Designing a minibinder against a SnoaL-like polyketide cyclase

How do you grip a surface where a few greasy side chains lie among acids, bases and exposed backbone? A binder has to cover the nonpolar atoms while offering partners to any polar groups it strips of water. That was the problem posed by this site on a bacterial SnoaL-like polyketide cyclase. Every structure here was modelled, so please take each effect on binding as a prediction, not a measurement.

The target was: MTNKELIKSFFYEGYGNKNYNFVLEHVAKDYVDHSPAGARSNEDAVGILKCVSNMFEGMNVEIMDIFEENGMVATRVKYDAIHAGECMGIQATGRHITFEALENFKIENGKIVESWGYWPNKEIEQLLQL

The starting binder, 68 residues long, was: MEELYEKIVGFSDKEITEKASDILKILQEEFGDEFDEFYDKNFDASSPQAKIIFFLRAIRYFERKEKQ

A model of the two together, with the target as the first chain:
């Protein structure tokens, strides 16, 4: 599996299919998430994905851009989901929301070892308030 | 600990706010001074969701450490 294929699979399996065994297998045990969520293991990554799945239902992920150089994969990703649980203090609205995010991944020996992920939290909050 | 984890992952903002003290006590009693160190380094009170993530991380950290 190429590094790009690994990252595409991570998005589809982790967010879309809730395949947490895939995440445990392909994210390093000592994984470092540089986003505000601050995961420090593959098990932490699973916990964050579970929290996301409680806030958003029917999540669909589309890779808009994907590039690789020197074991770093850079992505622009489009999320499409239903606001089904409390998020940012806003109770479930049932609204269908769409937003894009940027995330970079460092890959070593076929595993994700680090990532930098930035969700547009102010935009998401505004979408949930409509 | 697995049962506690599954409850926490599903908490609302109100639930984590009301139960955070009890959960801290449970984890301190279970893991002792090492939990206090983990807390001092990692606790994030910026939002209810940050608290949820902190507790999920703590449970997995100490479970993983016990298996080593």

The binder met the target mainly through its first and fourth helices. Each round applied one or more swaps to the best design so far, which I will call the template. Swaps always name binder residues.

Round 1. We began with D13F/Q49F/R60H. D13, in helix 2, lay against target E86, while in helix 4, Q49 touched target M55 and R60 touched target E43. Given these swaps, the binder was predicted to bind far worse. No reliable binding arrangement emerged, and the blame could not be assigned to any one swap.

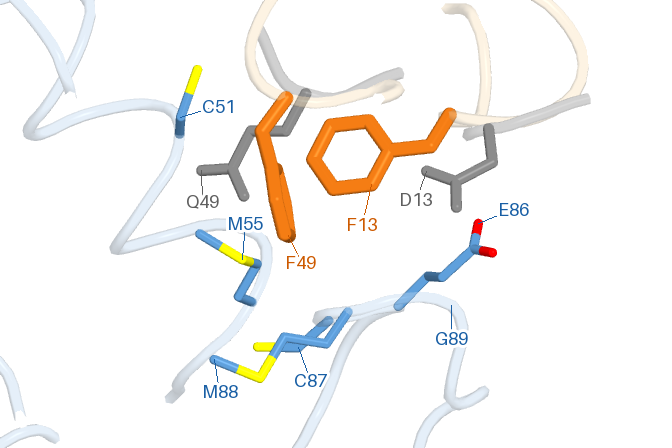
D13F and Q49F are shown with target M55 and E86, with old side chains gray, new ones orange and target residues blue. The close-ups each come from a single predicted structure, whose polar contacts are dashed; the text counts only contacts that most of the models share.

Round 2. Next came V9W, in helix 1, where valine rested on target K50 and made a backbone hydrogen bond to target N54. Introducing it lowered predicted binding sharply. The binder found no convincing placement, perhaps because the bulky indole could not fit where valine had.

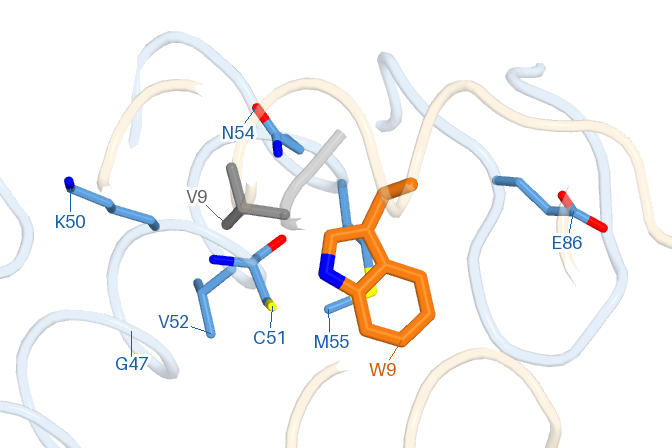
V9W is shown with target K50, C51 and N54.

Round 3. Y5F removed the hydroxyl from a helix 1 tyrosine that only grazed target E43, V46, G47 and K50. The swap was expected to weaken binding greatly. The docking became uncertain, which such light contacts did not explain.

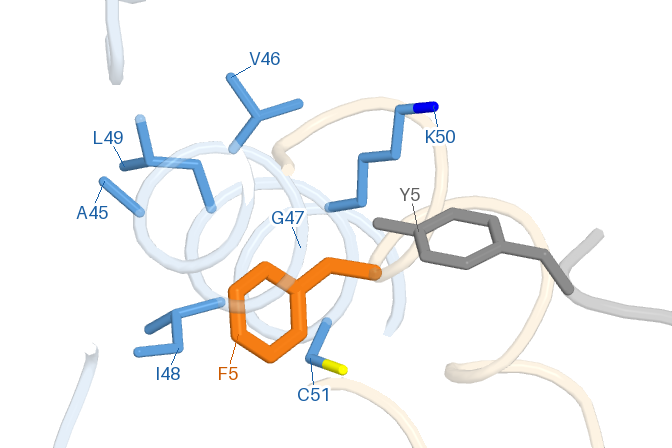
Y5F appears beside target V46, G47 and K50.

Round 4. I53Y put an aromatic ring in helix 4, where isoleucine had leaned on target A37. Computed against the template, the outcome was negative for binding. The tyrosine could not be placed with confidence, so the cause stayed open.

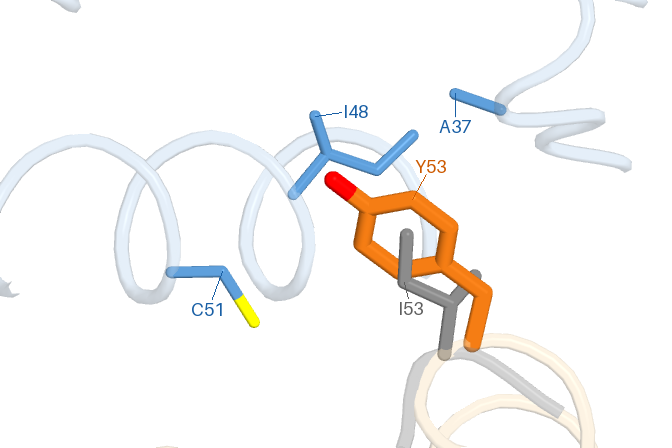
I53Y is drawn with target A37, I48 and C51.

Round 5. V9L/D13L/R60L placed leucines at the positions touching target K50, E86 and E43, respectively. Judged against the template, the variant's predicted hold was far looser. It had no well-defined complex. Trading two charged residues for hydrocarbon beside target acids may have been costly, though no swap was isolated.

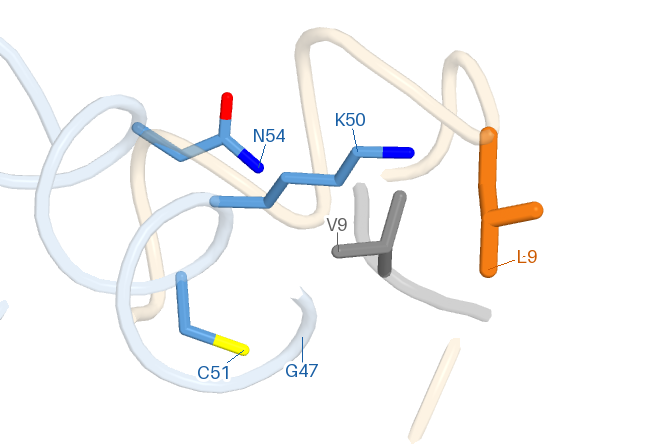
V9L appears with target G47, K50, C51 and N54.

Round 6. V9I added a single carbon to the valine lying against target K50. When it entered the template, modelled binding declined steeply. No dependable arrangement remained, and the contacts offered no explanation for so large a response.

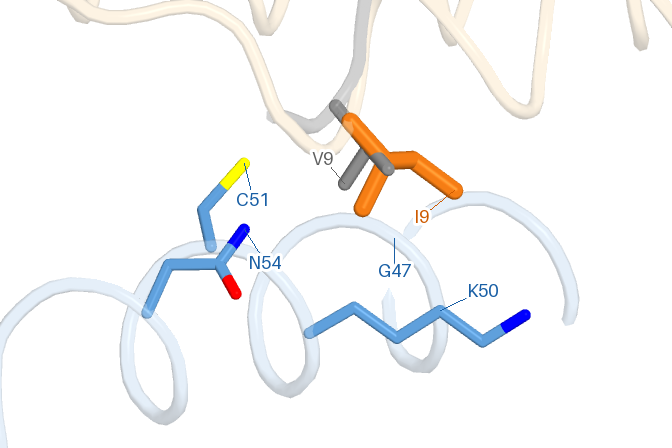
V9I is drawn beside target K50, C51 and N54.

Round 7. Then came D13S/A45P/K67A. D13 had made a backbone hydrogen bond to target E86, with the two negative charges close together. Binder A45, in a loop, and K67, in helix 4, had no lasting target contact. With these swaps, the binder was predicted to bind better, and it became the template. S13 kept the backbone bond and added another hydrogen bond to E86, while P45 and A67 stayed out of the interface. Replacing a repelling acid with a small donor plausibly helped, but proline might also have stiffened the loop, so the credit belonged to the set.

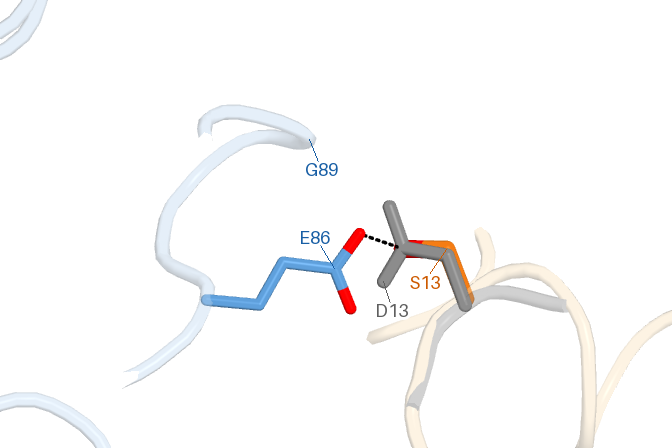
D13S is shown with target E86 and G89.

Round 8. I53Y/R57W/R64I changed three helix 4 residues. I53 brushed target A37, R57 bonded to the backbone of target G38 and formed a salt bridge with D44, and R64 bonded to the backbone of target K29. Introducing the trio lowered computed binding drastically. No trustworthy complex formed, possibly because neither arginine's replacement could reproduce its polar contacts.

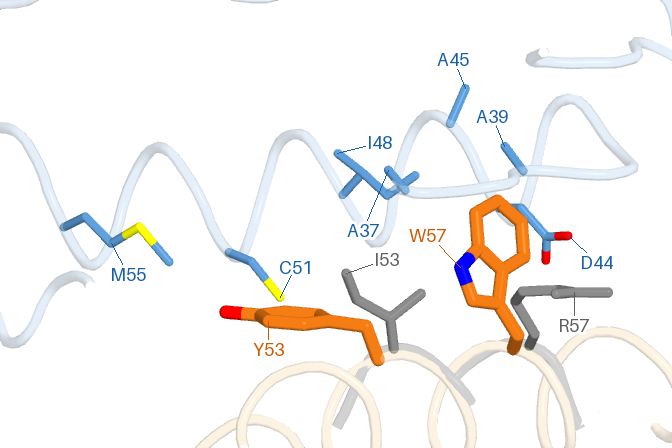
R57W and I53Y appear with target A37, D44, I48 and C51.

Round 9. R57G stripped away just the side chain that reached target G38 and D44. It was expected to weaken binding severely. The binder's position became unclear. Glycine could supply neither the salt bridge nor the side-chain hydrogen bond, and it may also have loosened the helix.

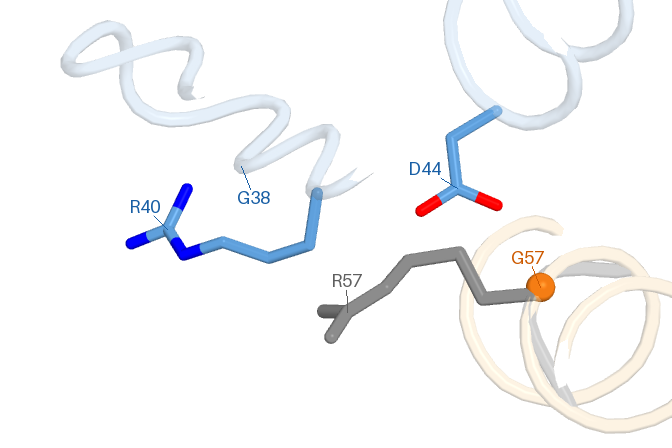
R57G is shown beside target G38, R40 and D44.

Round 10. I53Y returned alone, at a position that now only skimmed target A37. The computed outcome was positive for binding, and this variant became the template. Tyrosine lay across target A37, I48 and C51, apparently covering a nonpolar patch that isoleucine had hardly reached. Recall that the same swap lost in round 4. The templates differed only by D13S/A45P/K67A, which may have settled the binder enough for the ring to find its place.

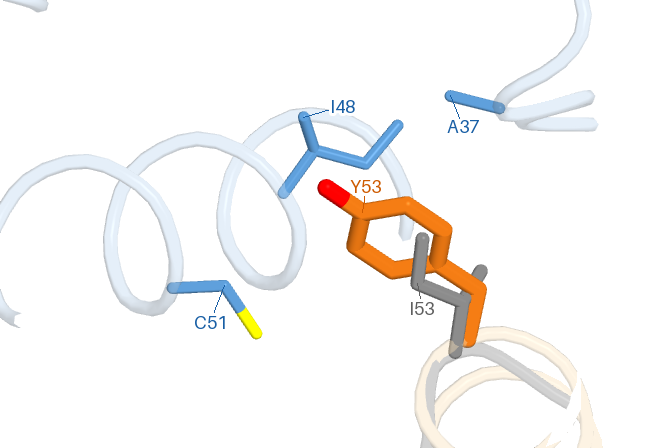
I53Y appears with target A37, I48 and C51.

Round 11. V9L/Q49V/R60H altered the residues resting on target K50, M55 and E43, respectively. Against the template, the modelled grip was much looser. No clear docking survived. Every set that replaced R60 had now fared badly, hinting that its contact with E43 outweighed its closeness to the target's positive K50, but other swaps always came along.

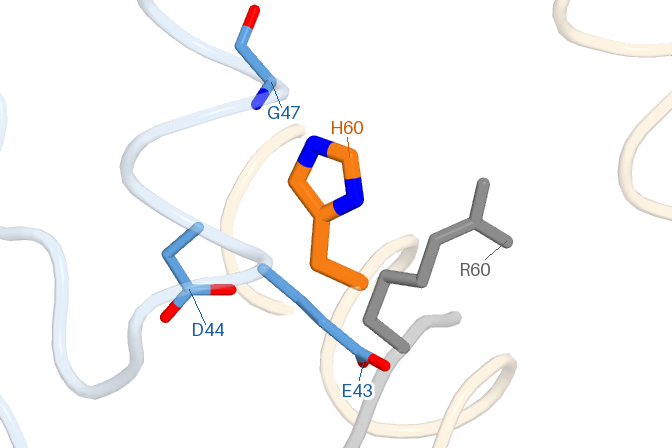
R60H is drawn with target E43, D44 and G47.

Round 12. Y5N put a short amide in place of the ring that lightly touched target E43, G47 and K50. With it in the template, predicted binding fell a long way. The complex was again poorly defined. Since phenylalanine had also lost, ring and hydroxyl may both have mattered, for reasons the contacts did not reveal.

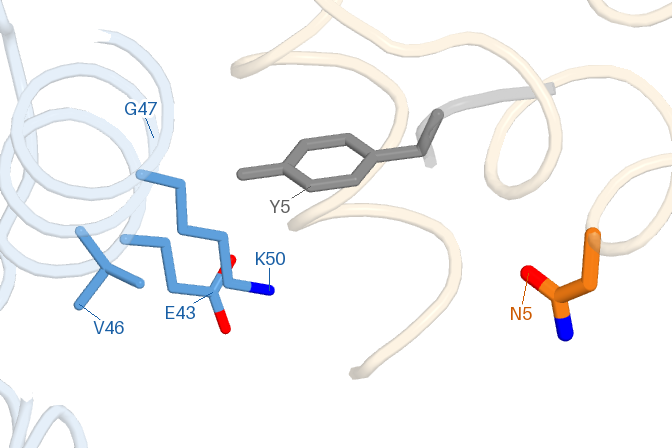
Y5N is shown with target E43, V46, G47 and K50.

Round 13. R64N shortened an arginine that, in the current template, formed a salt bridge with target E43. Given this swap, the binder was predicted to bind worse. Asparagine still hydrogen-bonded to E43, but a neutral amide was probably a poorer partner for the acid than a full positive charge.

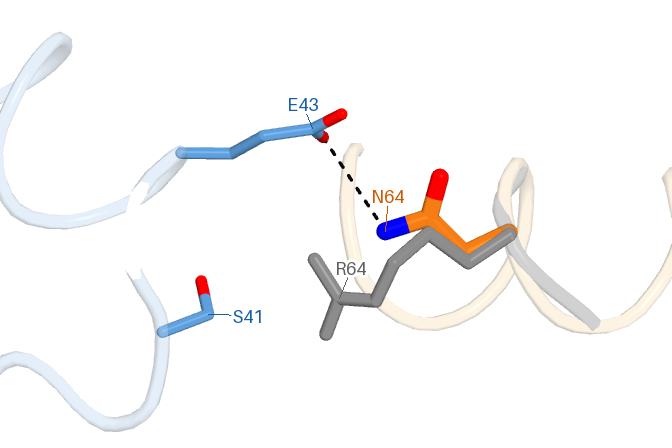
R64N appears beside target S41 and E43.

Round 14. V9I was tried again, with valine still meeting target K50 and N54. Introducing it left predicted binding about the same, and the template kept valine. Isoleucine preserved both contacts and added target C51. Elsewhere, binder R57 lost its salt bridge to target D44, while binder R60 lost its unfavorable closeness to target K50. Gains and losses may have cancelled. Notice how much milder this was than round 6, on a different template.

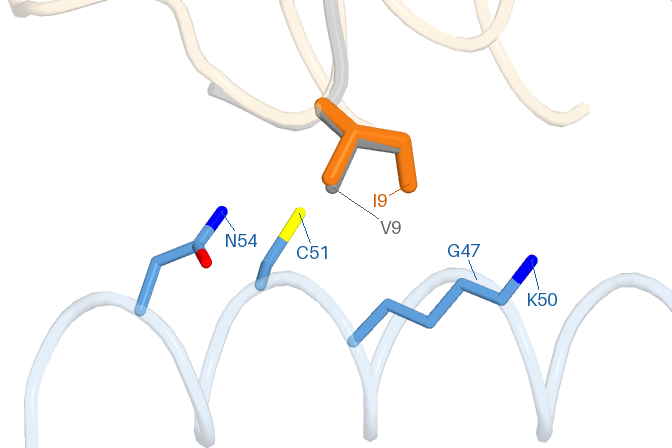
V9I is shown with target G47, K50, C51 and N54.

Round 15. Y5H/E6Q/V9K changed three helix 1 residues around target K50, which Y5 grazed, E6 held in a salt bridge and V9 rested against. The set was expected to weaken binding greatly. No credible placement emerged. Removing an acid and adding a lysine near K50 could have turned attraction into repulsion, although losing Y5 might have sufficed.

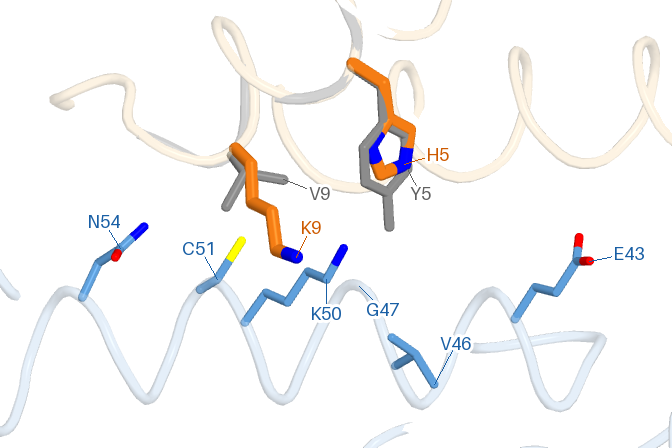
V9K and Y5H are drawn with target E43, G47, K50 and N54.

Round 16. V9I/Q49M/L56I changed the residues lying on target K50, M55 and G47, respectively. Computed against the template, the result was negative for binding. All three kept their partners, I9 again reached target C51, and binder R57 gained packing against target G38. The contacts therefore did not explain the decline. Since V9I alone had been neutral on this template, suspicion fell on the other two swaps or on the combination.

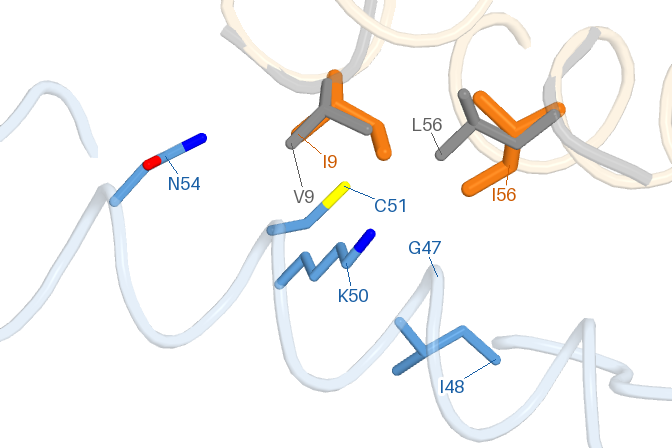
V9I and L56I appear with target G47, K50, C51 and N54.

Round 17. I52V/L56A/R64Y lay along helix 4, where I52 brushed target C51, L56 covered target G47 and R64 paired with target E43. Judged against the template, the predicted hold was far looser. The binder had no settled position. Two smaller side chains may have left gaps, and tyrosine lacked arginine's charge, but these effects could not be separated.

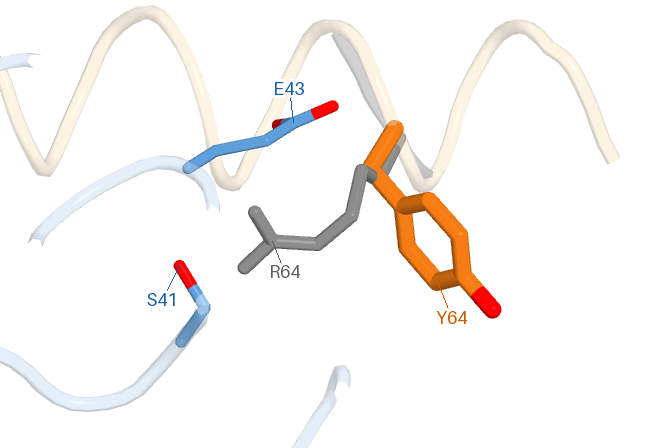
R64Y is shown beside target S41 and E43.

The best design overall was the template from round 10, which carried D13S/A45P/I53Y/K67A. It was predicted to bind far better than the start, and its interface was modelled with confidence.

Its sequence was: MEELYEKIVGFSSKEITEKASDILKILQEEFGDEFDEFYDKNFDPSSPQAKIYFFLRAIRYFERKEAQ

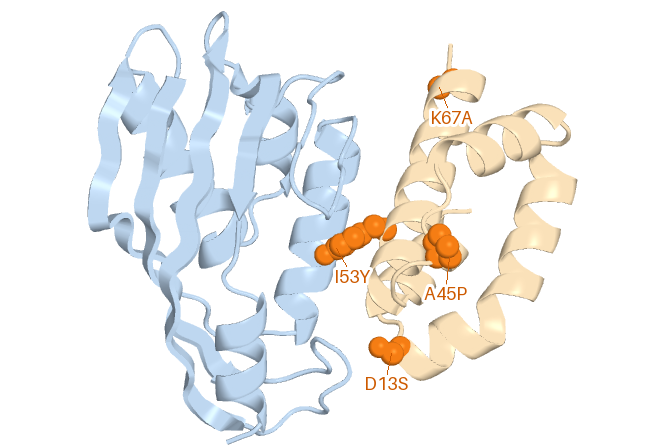
The whole final complex is shown with the target pale blue, the binder pale orange and the side chains that differ from the start as orange spheres.

So what did this target want? At the nonpolar center, the predictions favored tyrosine at binder position 53, covering target A37, I48 and C51, though only once D13S/A45P/K67A was present. That set put a small, neutral hydrogen-bond donor beside target E86. Nearby, the favored design kept L56 over target G47, Q49 on target M55 and a compact valine at position 9, where isoleucine was tolerated only in the later template.

Around that center, the predictions favored complementary charges: R57 for target D44 and the G38 backbone, and R64 for target E43. Binder E6, paired with target K50, and R60, resting on target E43, also stayed, although neither was tested alone. The predictions argued against shortening R57 or R64, putting great bulk at position 9, or replacing Y5, however lightly it seemed to touch the target.